How can a binder grip a surface where greasy side chains lie among charges and exposed backbone? It must cover the former while replacing the water that satisfies the latter. Here a nanobody faces that problem on a bacterial acyl-CoA thioester hydrolase. All structures and binding effects below are computed, not measured.

Target: MSIKLNKDEYKIFYPMQTRWADNDIYGHVNNVQYYAYFDSAVNRYLIEKGGLNIHDDGIVGFVVESKCQYFSPIAYPQTIHIGLRVLRLGNSSVTYEIGIFVEGETLPSAQGHFVHVFVDKQTNKSTAIPKNIHTALNMIQID

Starting nanobody: QVQLVESGGGLVQPGRSLRLSCAASGYSISKYGVAWYRQAPGKQRELVASISSKGSTDYADSVKGRFTISRDNGKNTVYLQMNSLKPEDTAVYYCNVYFPDYWGQGTQVTVSS

Co-folded model of the target and the binder:
Amino acid sequence: MSIKLNKDEYKIFYPMQTRWADNDIYGHVNNVQYYAYFDSAVNRYLIEKGGLNIHDDGIVGFVVESKCQYFSPIAYPQTIHIGLRVLRLGNSSVTYEIGIFVEGETLPSAQGHFVHVFVDKQTNKSTAIPKNIHTALNMIQID
Amino acid sequence: QVQLVESGGGLVQPGRSLRLSCAASGYSISKYGVAWYRQAPGKQRELVASISSKGSTDYADSVKGRFTISRDNGKNTVYLQMNSLKPEDTAVYYCNVYFPDYWGQGTQVTVSS
């Protein structure tokens, strides 16, 4: 029996329109596409609240672990809301928890996590999370 | 109806202090992070200080050691204590709750001799 995190467990939400191309031949969003939703929401957060400059920053977050649990299908043309929170925030790493909700629903259709490790692009070594990004991540950390 | 109302701004001489308040109504801030931003004329809005729901704080380098953010969940209010004010701190100060993404109307802080 899977425990679904209610919508109010998450700290921020991004609406996203499912696309015709997201559906597979059987009429539902393909499970691989859920990771694209996770990635889009995480990077939107880092850009909009964390001030990440994807063209100029020498430090990048690499996904080193991901997981998704699927509870119910979603399909074009549904609108979904992607909830984010931070479970753990370290000096160079962050664990995001992510939920996908069909608009109007309080229980998730899917949930999972990403782990980012921040890496200096020139040295390929882990490095401290940039200050503005760390500040933004701290804002959505769990209690 | 959710509102965030900033107060406590004004005109002050360099070296003086101000305390800004951000009072929320129609919404409990207790489980969310709250941030103070500022925007000077002709410049982009910048993050000044933030406080998580569990009270963890962070500051822009330009204000670290001079500004202190705090929260009083019982009063549904966040504060920004601004000490040793400089002309460079002149801006409209906004409070922001990240979810739902609410912004206050802003309060003007002017530091001038």

Numbering is sequential along each chain, without an antibody scheme. Each mutant is made from, and compared with, the best nanobody so far, called the incumbent.

## Mutant 1: Y98L

Q: The starting nanobody cannot be placed reliably, so Tyr98 in its CDR3 loop has no known partners. Would you expect Y98L to loosen its hold?

A: No, the predicted hold tightens greatly, making this the incumbent. Leu98 rests against target Ile12, Lys49 and Met139, probably fitting better than a bulky phenol.

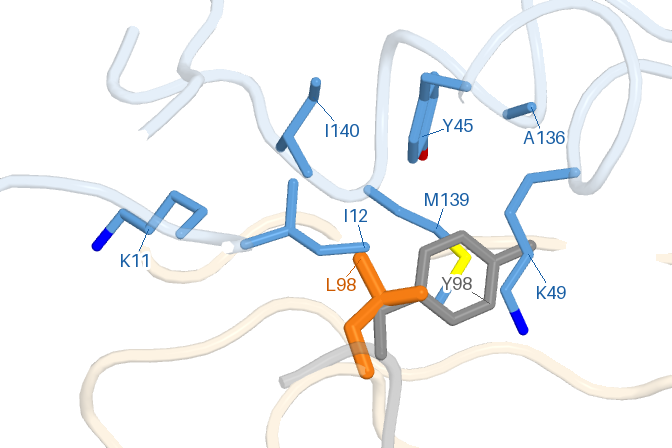
Y98L, old side chain gray and new orange, with target Ile12, Lys49 and Met139 in blue. The close-ups each come from a single predicted structure, whose polar contacts are dashed; some don't hold up in repeat predictions, and the text doesn't count them.

## Mutant 2: G33A, K54R

Q: Gly33 (CDR1) shares a backbone hydrogen bond with target Met139; Lys54 (CDR2) touches target Asp143. Would G33A with K54R make binding worse or better?

A: Worse, as modelled. Ala33 meets Met139 and Arg54 adds target Gln141 and Ile142, but binder Ala35 and Ser50 lose packing, perhaps outweighing those gains.

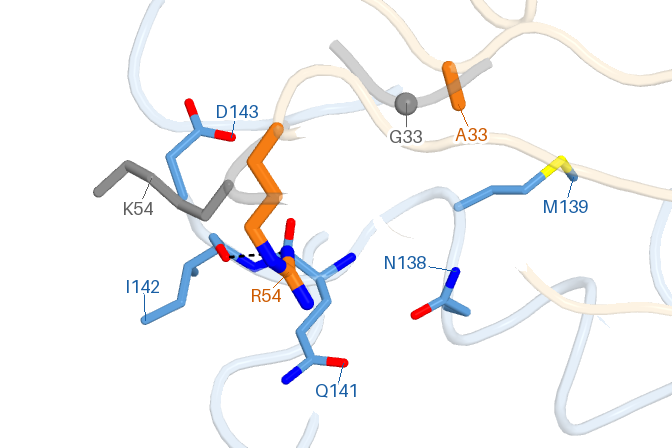
G33A and K54R with target Met139, Gln141, Ile142 and Asp143.

## Mutant 3: K31R

Q: The backbone of Lys31 (CDR1) hydrogen-bonds to target Lys11. Does K31R reduce binding?

A: Yes, predicted binding falls. Arg31 keeps that bond and adds another to target Asp8's backbone, so the contacts leave the decline unexplained.

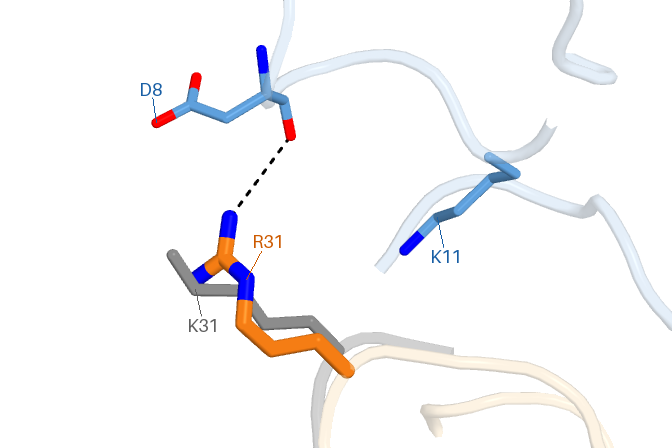
K31R with target Asp8 and Lys11.

## Mutant 4: S56R, F99Y

Q: Ser56 (CDR2) hydrogen-bonds to target Asn138 and Asp143; Phe99 (CDR3) touches target Phe13. Should S56R with F99Y loosen the hold?

A: No, the modelled hold tightens, and both edits join the incumbent. Arg56 forms a salt bridge with Asp143 and hydrogen-bonds to target Asn138, Gln141 and Ile142, while Tyr99 adds target Ile12. Either edit could be responsible.

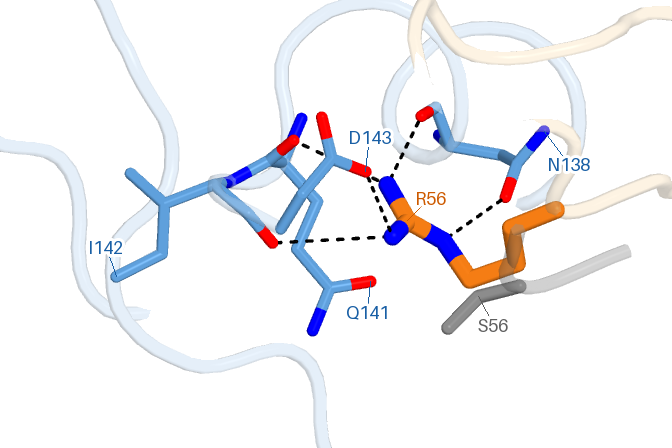
S56R with target Asn138, Gln141, Ile142 and Asp143.

## Mutant 5: D58L

Q: Asp58 (CDR2) hydrogen-bonds to target His134 and Thr135. Hypothetically, would D58L make binding worse or better?

A: Far worse, by prediction. Leu58 lies against target Asn138 and Met139, but greasy contact apparently cannot replace the carboxylate's bonds to this helix.

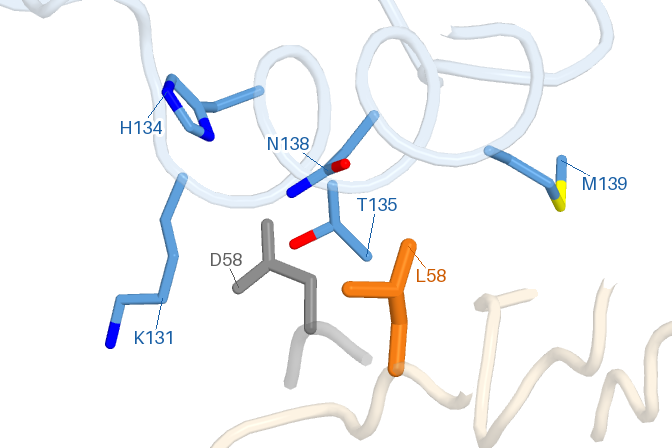
D58L with target His134, Thr135, Asn138 and Met139.

## Mutant 6: R56V, L98Q

Q: Arg56 pairs with target Asp143; Leu98 nestles among target Ile12, Tyr45, Lys49, Met139 and Ile140. Does R56V with L98Q reduce binding?

A: Yes, computed binding drops. Val56 retains only a backbone bond, and polar Gln98 only Met139 and Ile140. Both losses plausibly contribute.

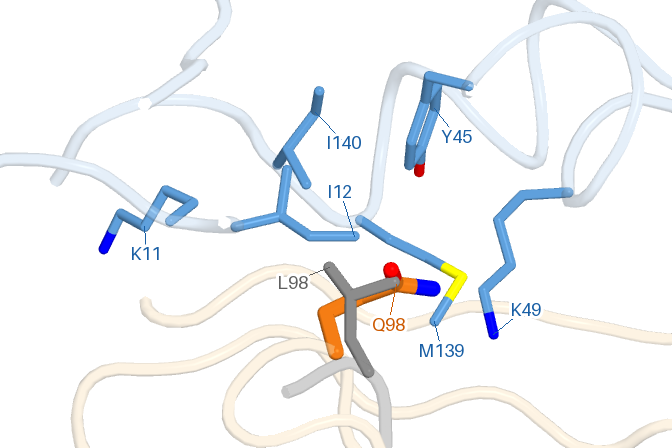
L98Q with target Ile12, Tyr45, Met139 and Ile140.

## Mutant 7: K54H, T57E

Q: Lys54 touches target Asp143; Thr57 (CDR2) grazes target Asn138. Would you expect K54H with T57E to loosen the hold?

A: Yes, it loosens in the model. His54 hydrogen-bonds to Asp143 and Glu57 stays peripheral, while binder Tyr59 loses its backbone bond to target Thr135. A more negative loop may suit Asp143 poorly.

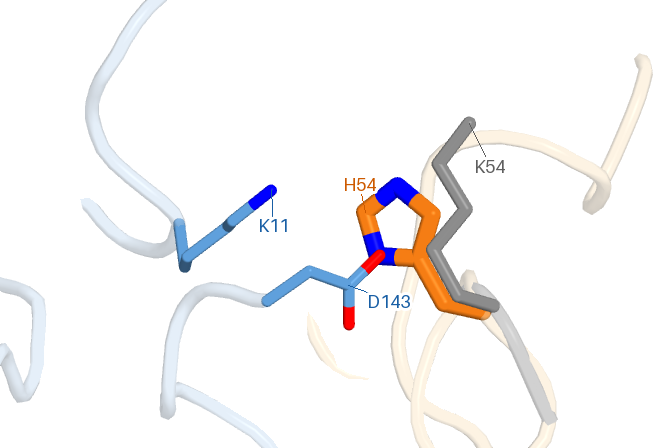
K54H with target Lys11 and Asp143.

## Mutant 8: Y59F, L98D

Q: Tyr59 (CDR2) bonds through its backbone to target Thr135; Leu98 covers the target's greasy patch. Would Y59F with L98D worsen or improve binding?

A: Predicted binding is far worse. Phe59 loses the bond, and Asp98 pairs with target Lys49 but leaves target Ile12 and Tyr45. Burying a charge here is probably costly.

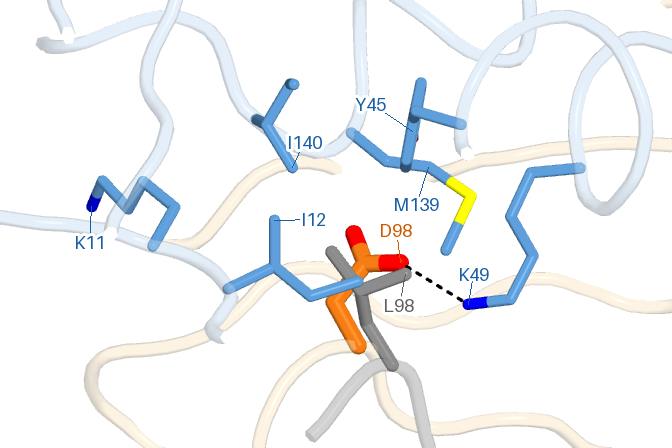
L98D with target Ile12, Tyr45 and Lys49.

## Mutant 9: V34W, K54N

Q: Val34 (CDR1) skims target Met139; Lys54 meets target Asp143. Does V34W with K54N reduce binding?

A: Yes, modelled binding declines. Trp34 gains no packing, and Asn54 hydrogen-bonds to Asp143. Binder Asp58 and Tyr59 lose bonds to target Thr135, which may explain it.

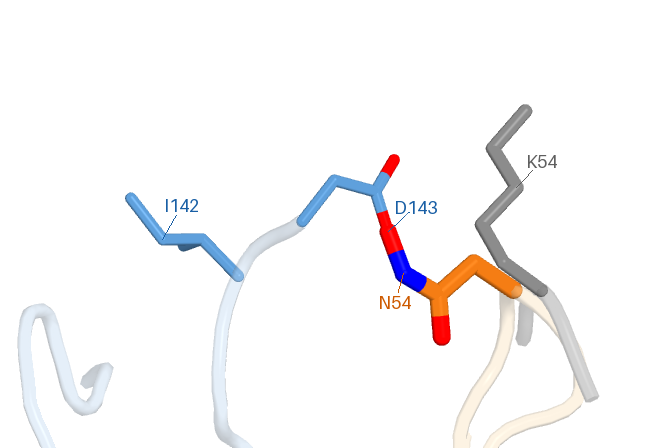
K54N with target Ile142 and Asp143.

## Mutant 10: Y59T, Y99V

Q: Tyr59 bonds to target Thr135; Tyr99 covers target Ile12 and Phe13. Should Y59T with Y99V loosen the hold?

A: Yes, the predicted hold loosens. Val99 keeps both partners and adds target Lys11, but Thr59 loses the bond and binder Leu98 sheds packing, suggesting a poorer seating.

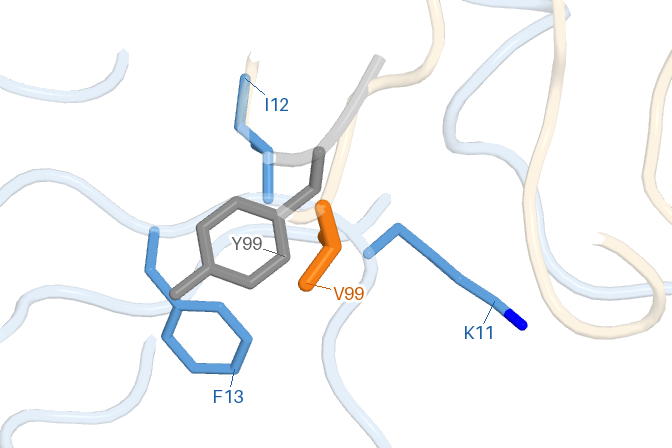
Y99V with target Lys11, Ile12 and Phe13.

## Mutant 11: S50G, N96T

Q: Ser50 (CDR2) hydrogen-bonds to target Thr135 and Asn138, and Asn96 (CDR3) to target Lys49. Would S50G with N96T make binding worse or better?

A: Neither: predicted binding is about the same, and the incumbent stays. Those bonds vanish, but new packing by binder Tyr32, Tyr37 and Leu47 may compensate.

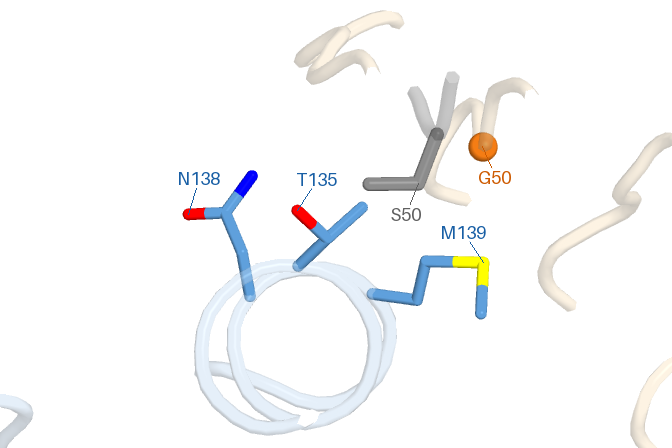
S50G with target Thr135, Asn138 and Met139.

## Mutant 12: S52L, K54Y

Q: Ser52 (CDR2) hydrogen-bonds to target Asp143, which Lys54 also touches. Does S52L with K54Y reduce binding?

A: Yes, predicted binding falls sharply, and no dependable arrangement of the complex emerges. Bulky, uncharged residues may crowd the aspartate.

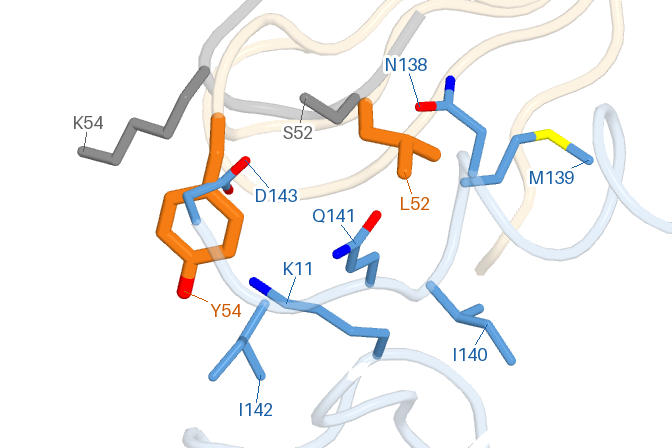
S52L and K54Y, overlaid on the incumbent's pose, with target Gln141 and Asp143.

## Mutant 13: S52R, S53N

Q: Ser52 and Ser53 (CDR2) both hydrogen-bond to target Asp143. Would you expect S52R with S53N to loosen the hold?

A: Yes, the computed hold loosens. Arg52 gains a salt bridge to Asp143, but Asn53 lets go, and binder Ala35 and Ser50 lose contacts. Accommodating arginine may disturb its neighbours.

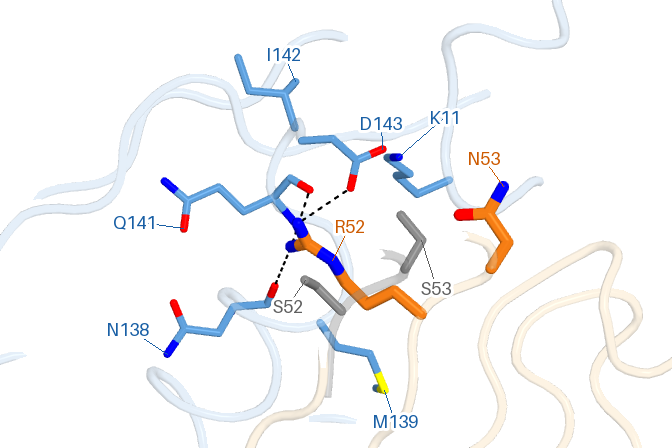
S52R and S53N with target Lys11, Gln141 and Asp143.

## Mutant 14: N96G, L98I

Q: Asn96 bonds to target Lys49; Leu98 spans the patch from target Ile12 to Met139. Would N96G with L98I make binding worse or better?

A: Far worse, as modelled. Gly96 loses Lys49, Ile98 loses Ile12, and binder Arg56 loses bonds to target Asn138. Glycine may slacken CDR3, though neither edit is isolated.

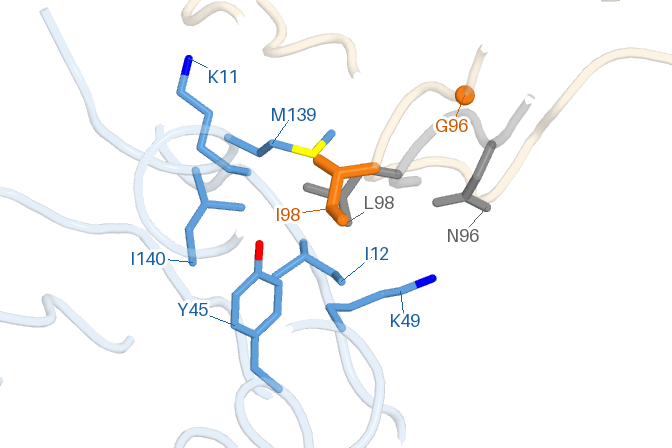
N96G and L98I with target Ile12, Lys49 and Met139.

## Mutant 15: S52T, K54R

Q: Ser52 and Lys54 both contact target Asp143. Does S52T with K54R reduce binding?

A: No, predicted binding roughly holds, and the incumbent remains. Thr52 drops its hydrogen bond while Arg54 preserves charge and contact. A new bond from binder Asp58 to target Asn138 may offset the losses.

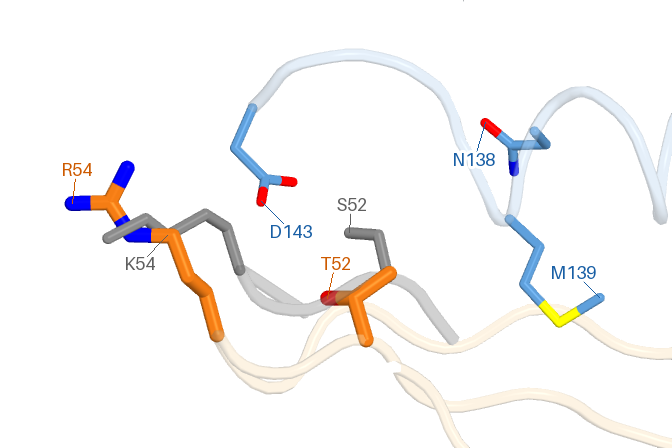
S52T and K54R with target Asn138, Met139 and Asp143.

## Mutant 16: R56S, Y99I

Q: Arg56 grips the target's tail from Asn138 to Asp143; Tyr99 covers target Ile12 and Phe13. Should R56S with Y99I loosen the hold?

A: Yes, the modelled hold loosens greatly. Ile99 keeps both partners, but Ser56 retains only its backbone bond, making the lost arginine network the likelier cause.

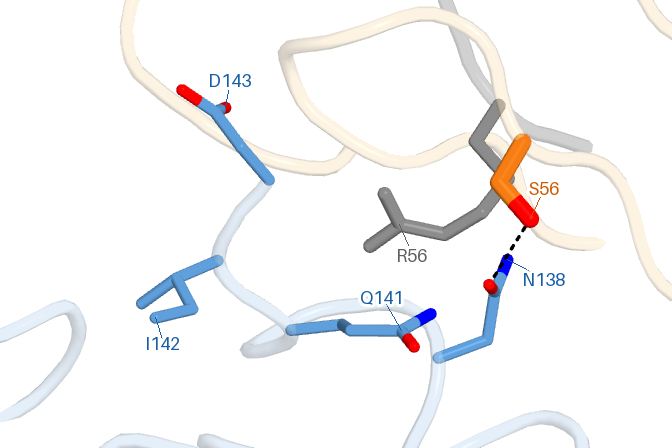
R56S with target Asn138, Gln141, Ile142 and Asp143.

## Mutant 17: D58N, L98F

Q: Asp58 bonds to target His134 and Thr135; Leu98 occupies the greasy patch. Would D58N with L98F worsen or improve binding?

A: Computed binding is far worse. Asn58 bonds to target Asn138 instead, and Phe98 misses target Ile140. Lost charge, added bulk or both may be responsible.

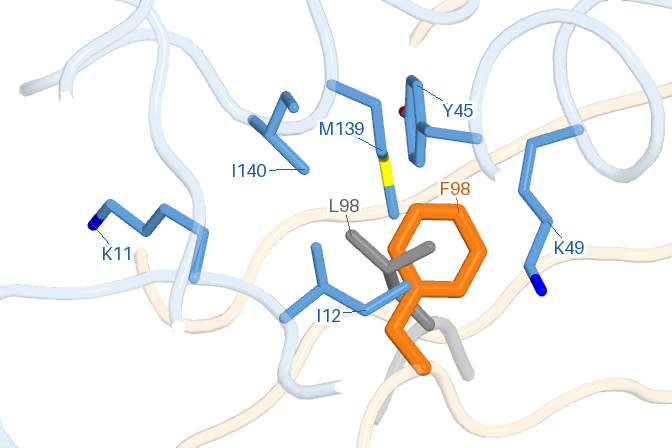
L98F with target Ile12, Tyr45, Met139 and Ile140.

## Mutant 18: G33A, L98V

Q: Gly33 now only brushes target Met139; Leu98 contacts it and the surrounding patch. Does G33A with L98V reduce binding?

A: No, predicted binding increases, giving a new incumbent. Ala33 and Val98 both press against Met139, perhaps fitting it more snugly. Val98 gives up leucine's other partners, however, so the contacts explain the gain poorly.

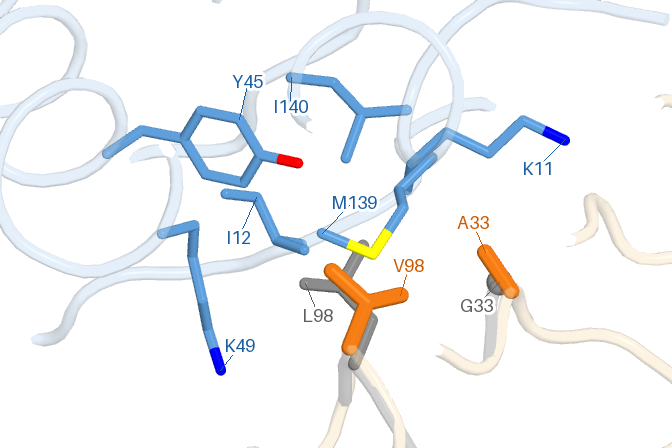
G33A and L98V with target Ile12, Met139 and Ile140.

## What this target wants

The best design overall carries G33A, S56R, Y98V and F99Y, and is predicted to bind far better than the start, with a confidently modelled interface.

Final nanobody: QVQLVESGGGLVQPGRSLRLSCAASGYSISKYAVAWYRQAPGKQRELVASISSKGRTDYADSVKGRFTISRDNGKNTVYLQMNSLKPEDTAVYYCNVVYPDYWGQGTQVTVSS

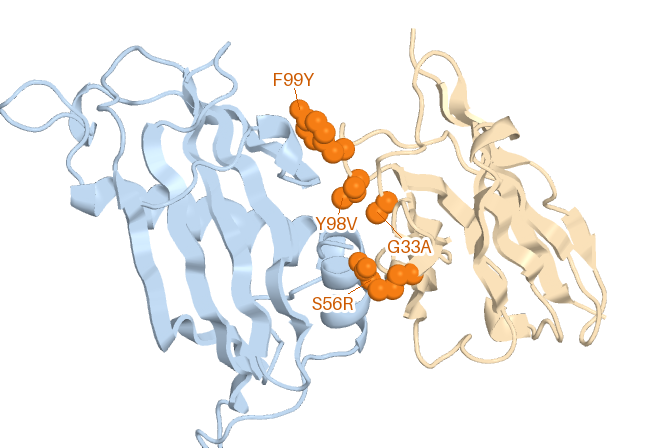
The final complex, target pale blue and binder pale orange, with side chains changed from the start as orange spheres.

The predictions favor compact nonpolar side chains around target Met139, supplied by binder Ala33, Ala35 and Val98, with aromatic Tyr99 over target Ile12 and Phe13. Context matters: Ala33 appears in both an improved and a poorer mutant.

They also favor two polar anchors: binder Arg56 along the target's tail, and Asp58 beside target Lys131 and His134. Small hydroxyl residues at binder positions 52 and 53, and a positive charge at 54, appear to suit target Asp143.

The predictions discourage removing either anchor, adding bulk at binder position 52, or placing polar or aromatic residues at 98, although much of this evidence comes from paired edits. An extra hydrogen bond or salt bridge alone is no promise of tighter predicted binding.